User: The target is a bacterial helix-turn-helix domain-containing protein, possibly just one domain of it. Where does this 88-residue minibinder sit on it?

Target: MKTAIESPQAKAERLLMAMFPDKDDLKKLTASNRSHEKMDLLRQTIAQLIIEGIPTAVIARILKTGQATIQYHARWLEKNGRIVKPSRFAHWIDAREV

Starting binder: MTEKEYKKIEKQFEKLAKEIYKKADKLKKERKLKGKEAEEFNYEIIDGMIEYVEKNYESEDEMETIANLSEKEFKKLAKFVLKKLKNQ

Here is the predicted structure of the unmutated complex.
Amino acid sequence: MKTAIESPQAKAERLLMAMFPDKDDLKKLTASNRSHEKMDLLRQTIAQLIIEGIPTAVIARILKTGQATIQYHARWLEKNGRIVKPSRFAHWIDAREV
Amino acid sequence: MTEKEYKKIEKQFEKLAKEIYKKADKLKKERKLKGKEAEEFNYEIIDGMIEYVEKNYESEDEMETIANLSEKEFKKLAKFVLKKLKNQ
């Protein structure tokens, strides 16, 4: 049994604060320009939140984007070897690891 | 690319992906997919959309390519994705 007293939103916010101790860096995730560096940082942030079990709807809300967009970035990262597979086929195989 | 252009691409991609998610709702119910299983099915939809783009377009950005599809092209993509999922 899991002691889950922390809401998904609170957990996501705590994780973001750990990943970006400087709040100005966190603001850069939602900045308007689309450099490869900022897009890569956004995708890695999305991947980490997904790995930690944050629902994609919550991720989308916190990052001010859409749920399908979050899922696309996660899939892009998997395709490009940047993360171990997200929970694809989890309902088929119970041996899925983080 | 400007923020305005990127937001248009993202919004259009969301709209089109959600249309396919909605068309797949019957399959999710027939297969009794709930919670995480239903979300995984949506990932399969995304995979199918990417696969279609890879097979039919020279694309450096699948989200942008999908967002710019004509209605006719999108219908072909949606048919491909749904047929693939029905055959699983």

Model: It is modelled against a mostly helical patch around target Ala68, Thr69, Gln71, Tyr72 and Arg75, flanked by loops bearing Arg34 and Phe89. All structures and binding outcomes here are computed, not measured. Mutations are in the binder, and each design is compared with the template, the best design so far.

User: Would p.Glu39Lys with p.Asp47Asn be a step backward?

Model: Yes, predicted binding worsens, so the template stays. In binder helix 2, Glu39 hydrogen-bonds to target Thr56, and Asp47 forms a salt bridge with target Arg75. The variant cannot be placed reliably. Losing those interactions may hurt, but neither mutation can be blamed alone.

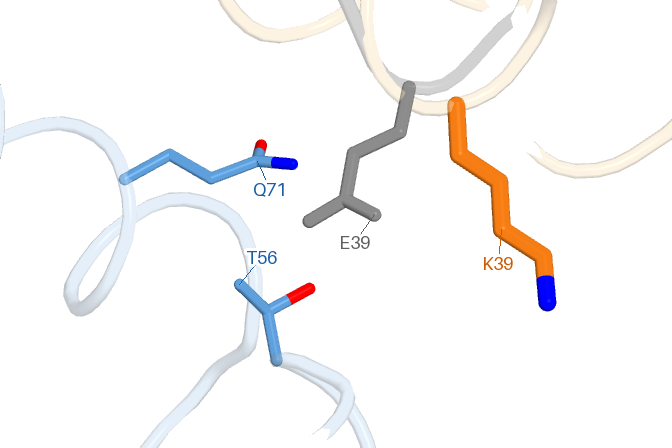
The p.Glu39Lys variant is overlaid on the earlier pose, with the old side chain gray, the new one orange, and target Thr56 and Gln71 blue. The close-ups each come from a single predicted structure, whose polar contacts are dashed; a bond that most other predictions lack is treated as absent in the text.

User: Is the p.Glu40Leu variant a stronger binder than the template?

Model: No, it is predicted to be equivalent and is not kept. Glu40, in helix 2, touches target Phe89 and hydrogen-bonds to its backbone. Leucine's side chain cannot make that bond and finds no lasting partner, though binder Tyr43 gains contact with target Trp92, perhaps compensating.

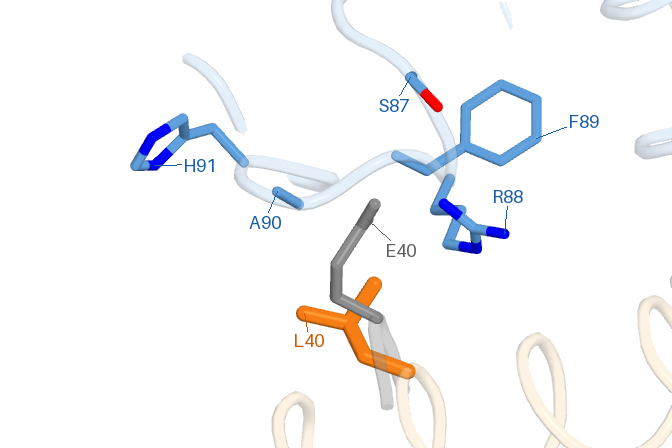
Mutation p.Glu40Leu is shown with target Arg88, Phe89 and His91.

User: What is the effect of p.Glu39Asp on binding?

Model: Positive, by prediction, and this becomes the template. Aspartate keeps the charge on a shorter side chain, trading the hydrogen bond to target Thr56 for one to Gln67 and a backbone bond to Gln71. Binder Glu40 gains a salt bridge with target Lys85, and binder Tyr43 meets target Trp92. The shorter acid may seat helix 2 better.

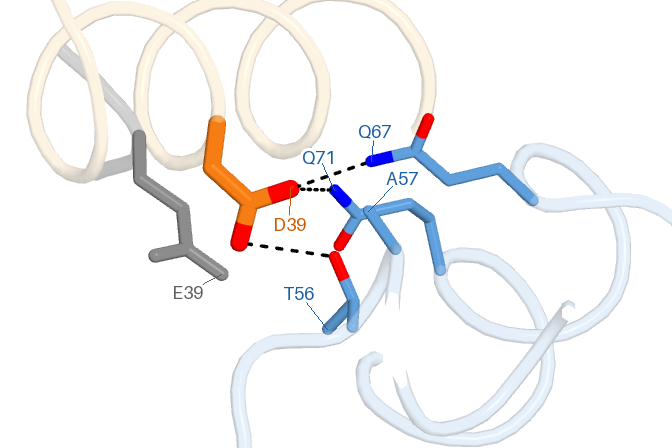
Mutation p.Glu39Asp is shown with target Thr56, Gln67 and Gln71.

User: Which way does binding move with p.Tyr43Arg and p.Met63Lys?

Model: Sharply downward in the prediction, so both are dropped. Tyr43, in helix 2, lies against target Gln71, Ala74, Arg75 and Trp92 and hydrogen-bonds to Glu78. Met63, in helix 3, touches target Tyr72. No dependable pose emerges; putting positive charges in place of these packing residues may disrupt either patch.

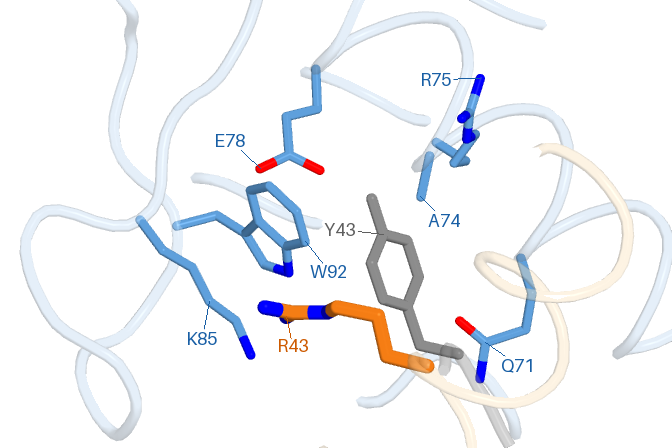
Mutation p.Tyr43Arg is overlaid on the earlier pose beside target Arg75, Glu78 and Trp92.

User: In which direction do p.Glu3Asp and p.Asp47Ser push binding?

Model: Upward, as computed, and both enter the template. In helix 1, Glu3 touches target Asn33, Arg34 and Ser35, whereas Asp3 touches only Asn33. Binder Ser47 replaces the salt bridge to target Arg75 with a hydrogen bond, so a charge there appears dispensable. The contacts do not clearly explain the gain or assign it to either mutation.

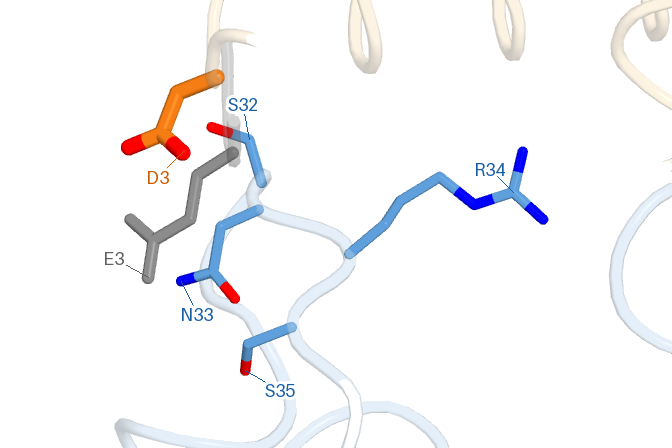
Mutation p.Glu3Asp is shown with target Asn33, Arg34 and Ser35.

User: Is p.Glu14Asn with p.Ile46Val a favorable change?

Model: Yes, it is predicted to be favorable, and both carry forward. In helix 1, Asn14 keeps glutamate's hydrogen bonds to target Thr69 and the backbone of Ala68 and Thr69. In helix 2, the smaller Val46 still contacts target Ala68, Gln71 and Tyr72. Binder Glu10 gains hydrogen bonds to target Thr65 and Thr69. Shorter side chains may fit more snugly, though their separate contributions are unknown.

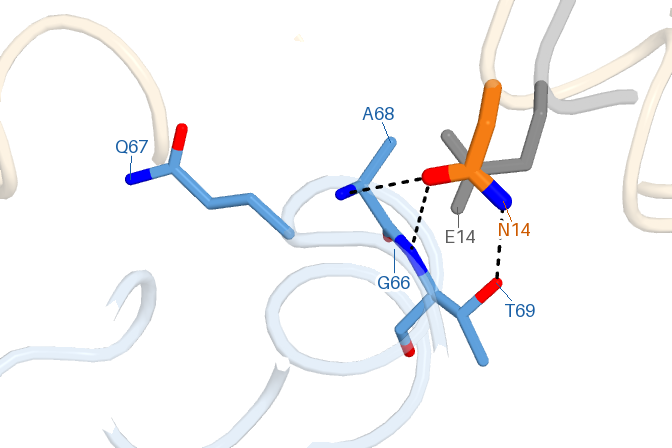
Mutation p.Glu14Asn is shown with target Gly66, Ala68 and Thr69.

User: Would p.Ser47Asn with p.Asp61Asn set the binder back?

Model: No, the prediction is more like standing still, and the template stays. Binder Asn47 keeps the hydrogen bond to target Arg75 and adds packing. Neutralizing binder loop residue 61 removes its salt bridge with target Arg34. The effects may be small or may cancel.

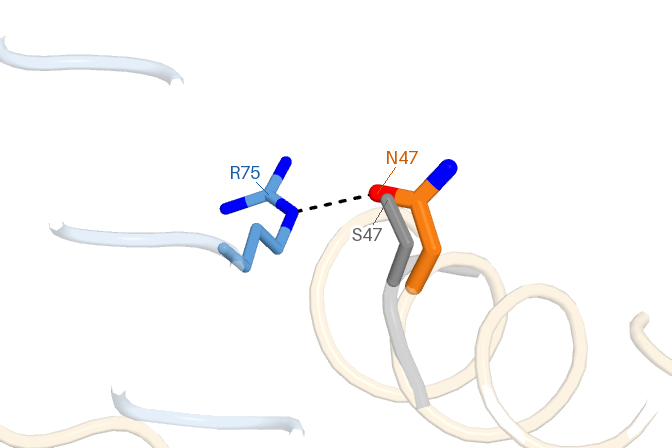
Mutation p.Ser47Asn is shown with target Arg75.

User: Does the p.Tyr43Trp variant bind more strongly than the template?

Model: No, it is predicted to be weaker, so tyrosine stays. Tryptophan keeps the packing against target Gln71, Ala74, Arg75, Lys85 and Trp92 but loses the hydrogen bond to Glu78. Binder Val46 also loses target Tyr72. The missing hydroxyl or the bulkier ring could be responsible.

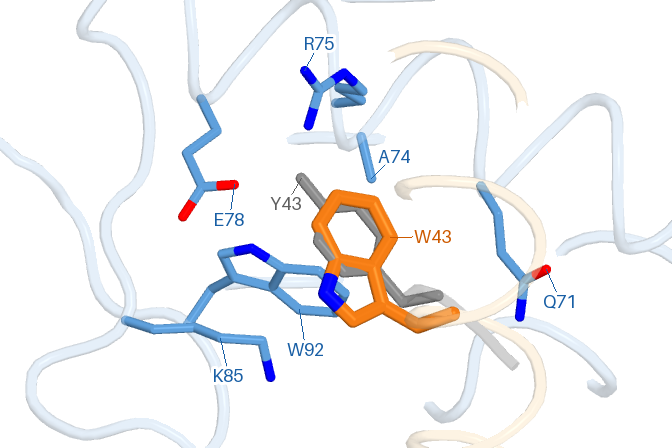
Mutation p.Tyr43Trp is shown with target Arg75, Glu78 and Trp92.

User: What is the effect of p.Met63Lys alone?

Model: Neutral, as modelled, and it is not kept. Methionine touches target Thr69 and Tyr72; lysine retains Tyr72, plausibly through its hydrocarbon stem. This points to Arg43 as the main problem in the earlier pair, although the template has since changed.

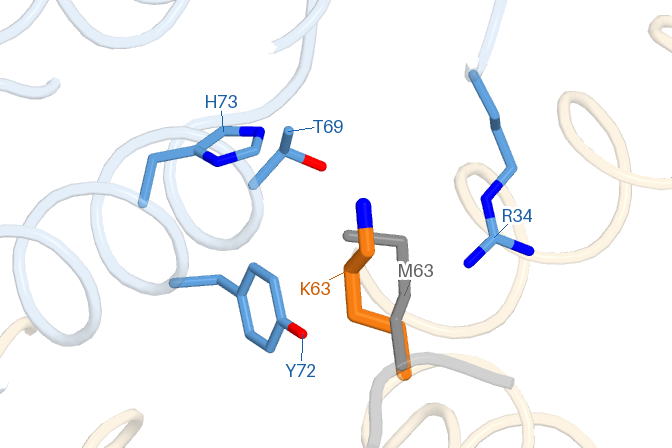
Mutation p.Met63Lys is shown with target Thr69 and Tyr72.

User: Where does binding move with p.Phe41Glu and p.Tyr43Val?

Model: Nowhere; predicted binding stays flat, and the template is unchanged. In helix 2, Phe41 only grazes target Arg88 and Phe89, whereas Glu41 forms a salt bridge with Arg88. Binder Val43 gives up most of tyrosine's contacts, touching target Thr56 and Gln71. The new bridge may offset the lost ring, but no design isolates it.

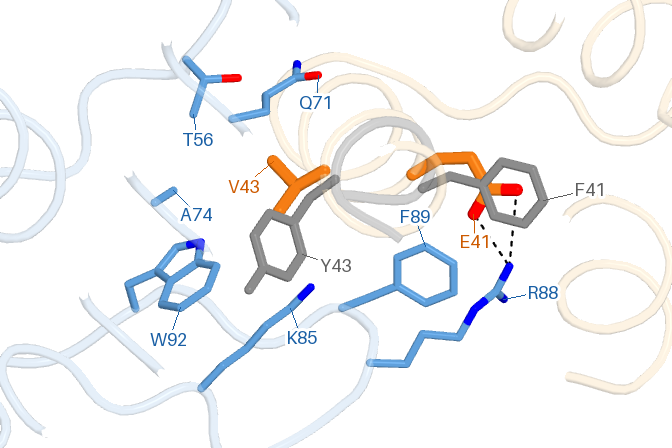
Mutations p.Tyr43Val and p.Phe41Glu are shown with target Thr56, Gln71 and Arg88.

User: Which way does p.Tyr43Ala push binding?

Model: Downward, by prediction, so it is discarded. Alanine's methyl group reaches only target Gln71, losing the wider packing and the bond to Glu78. Binder Glu40 also loses its bridge with target Lys85. Removing the ring without compensation appears costly.

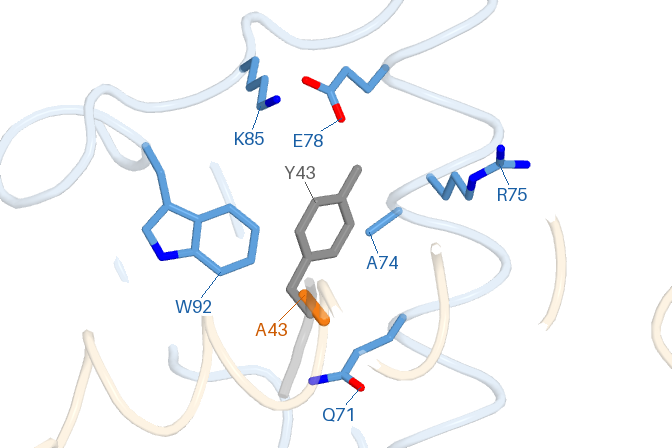
Mutation p.Tyr43Ala is shown with target Gln71, Glu78 and Trp92.

User: Are p.Lys7Asp and p.Glu37Arg favorable together?

Model: They are predicted to be neither favorable nor harmful, and neither is kept. Position 7, in helix 1, only brushes target Ser32 with either charge. In helix 2, Glu37 rests on target Phe89, while Arg37 sits near the likewise positive target Arg88. Any repulsion seems tolerated.

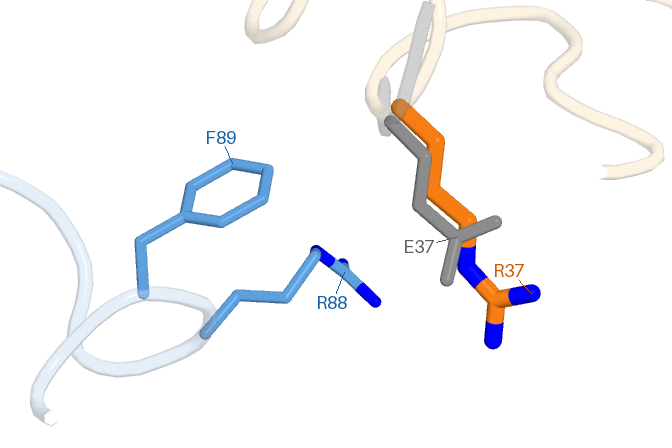
Mutation p.Glu37Arg is shown with target Arg88 and Phe89.

User: Would p.Asn14Ser be a step backward?

Model: Yes, computed binding worsens, so asparagine stays. Serine still hydrogen-bonds to target Thr69 but loses the contact with Gly66 and the bonds to the backbone of Ala68 and Thr69. It is probably too short to span these partners.

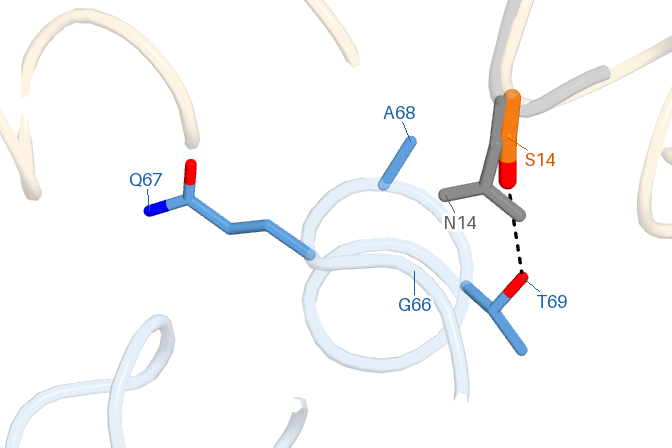
Mutation p.Asn14Ser is shown with target Gly66, Ala68 and Thr69.

User: Is the design with p.Lys7Glu and p.Asn42Asp stronger than the template?

Model: No, it is modelled as equivalent and is set aside. Binder position 7 again hardly reaches target Ser32. In helix 2, Asn42 hydrogen-bonds to target Gln67, whereas Asp42 merely skims Gln67 and Gln71, suggesting that this bond contributes little.

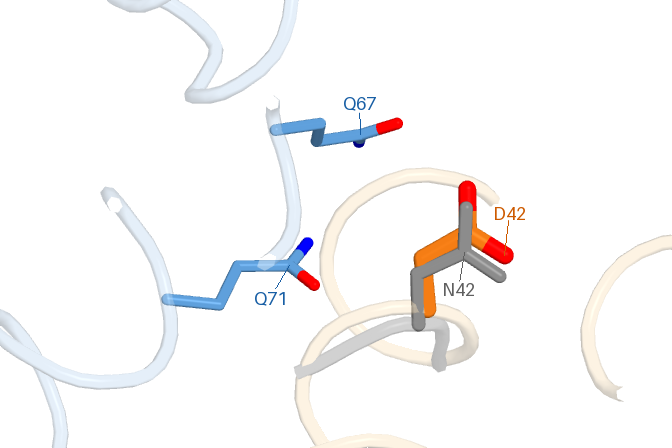
Mutation p.Asn42Asp is shown with target Gln67 and Gln71.

User: Briefly, what is the effect of p.Tyr43Asp?

Model: Strongly negative in the prediction, and the template stays. Aspartate touches and hydrogen-bonds to target Thr56 and Gln71, but tyrosine's broad packing disappears and the binder shifts position. A short acid probably suits this partly nonpolar patch poorly, especially with target Glu78 nearby.

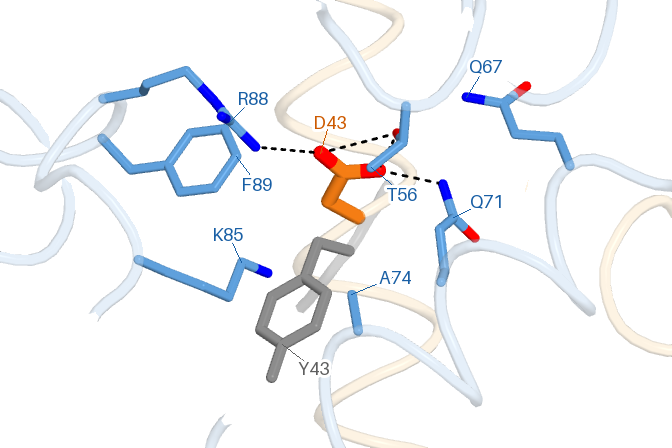
Mutation p.Tyr43Asp is shown with target Thr56, Gln71 and Ala74.

User: Which direction does binding move with p.Asn42Gln?

Model: Predicted binding stays level, so the mutation is not adopted. The longer amide preserves the hydrogen bond to target Gln67. Binder Glu44 loses its salt bridge with target Arg88 at no evident cost.

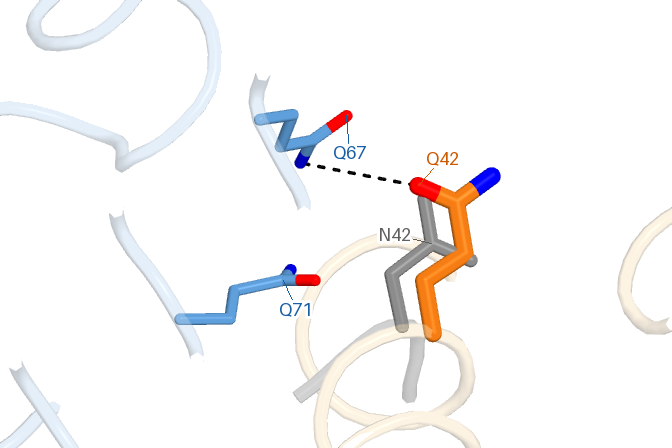
Mutation p.Asn42Gln is shown with target Gln67 and Gln71.

User: Which design is best overall?

Model: The one carrying p.Glu3Asp, p.Glu14Asn, p.Glu39Asp, p.Ile46Val and p.Asp47Ser. Its predicted binding is far better than the starting binder's, and its interface is modelled with confidence.

Final binder: MTDKEYKKIEKQFNKLAKEIYKKADKLKKERKLKGKEADEFNYEIVSGMIEYVEKNYESEDEMETIANLSEKEFKKLAKFVLKKLKNQ

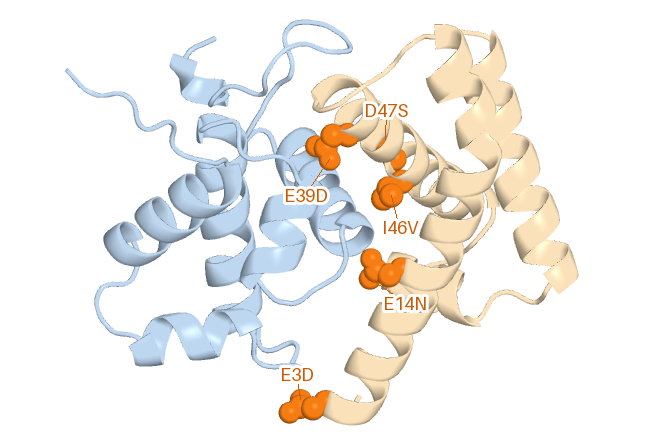
The whole final complex is shown with the target pale blue, the binder pale orange, and side chains that differ from the start as orange spheres.

User: What does this target want from a binder?

Model: The predictions favor tyrosine at binder position 43, packing among target Gln71, Ala74, Arg75, Lys85 and Trp92 while bonding to Glu78. They favor aspartate at binder position 39, beside target Thr56 and Gln67, the only improvement traced to a single mutation. At binder position 14, they favor a polar side chain such as asparagine that reaches the backbone of target Ala68 and Thr69.

Around these, the preferred design places the small, hydrophobic Val46 against target Ala68, Gln71 and Tyr72, the polar Ser47 at target Arg75, and Asp3 by target Asn33, though each is supported only as half of a pair. Binder Phe13, Ile50 and Met63 also cover target Tyr72. Binder positions 7, 37, 40, 42, 61 and 63 tolerate the substitutions tried, without net gain.

The predictions argue against serine at binder position 14, against Lys39 combined with Asn47, and against tryptophan, alanine and especially aspartate at 43, probably arginine too. Valine there breaks even in a design that also carries Glu41. Overall, side-chain length and fit appear to matter more than keeping every salt bridge.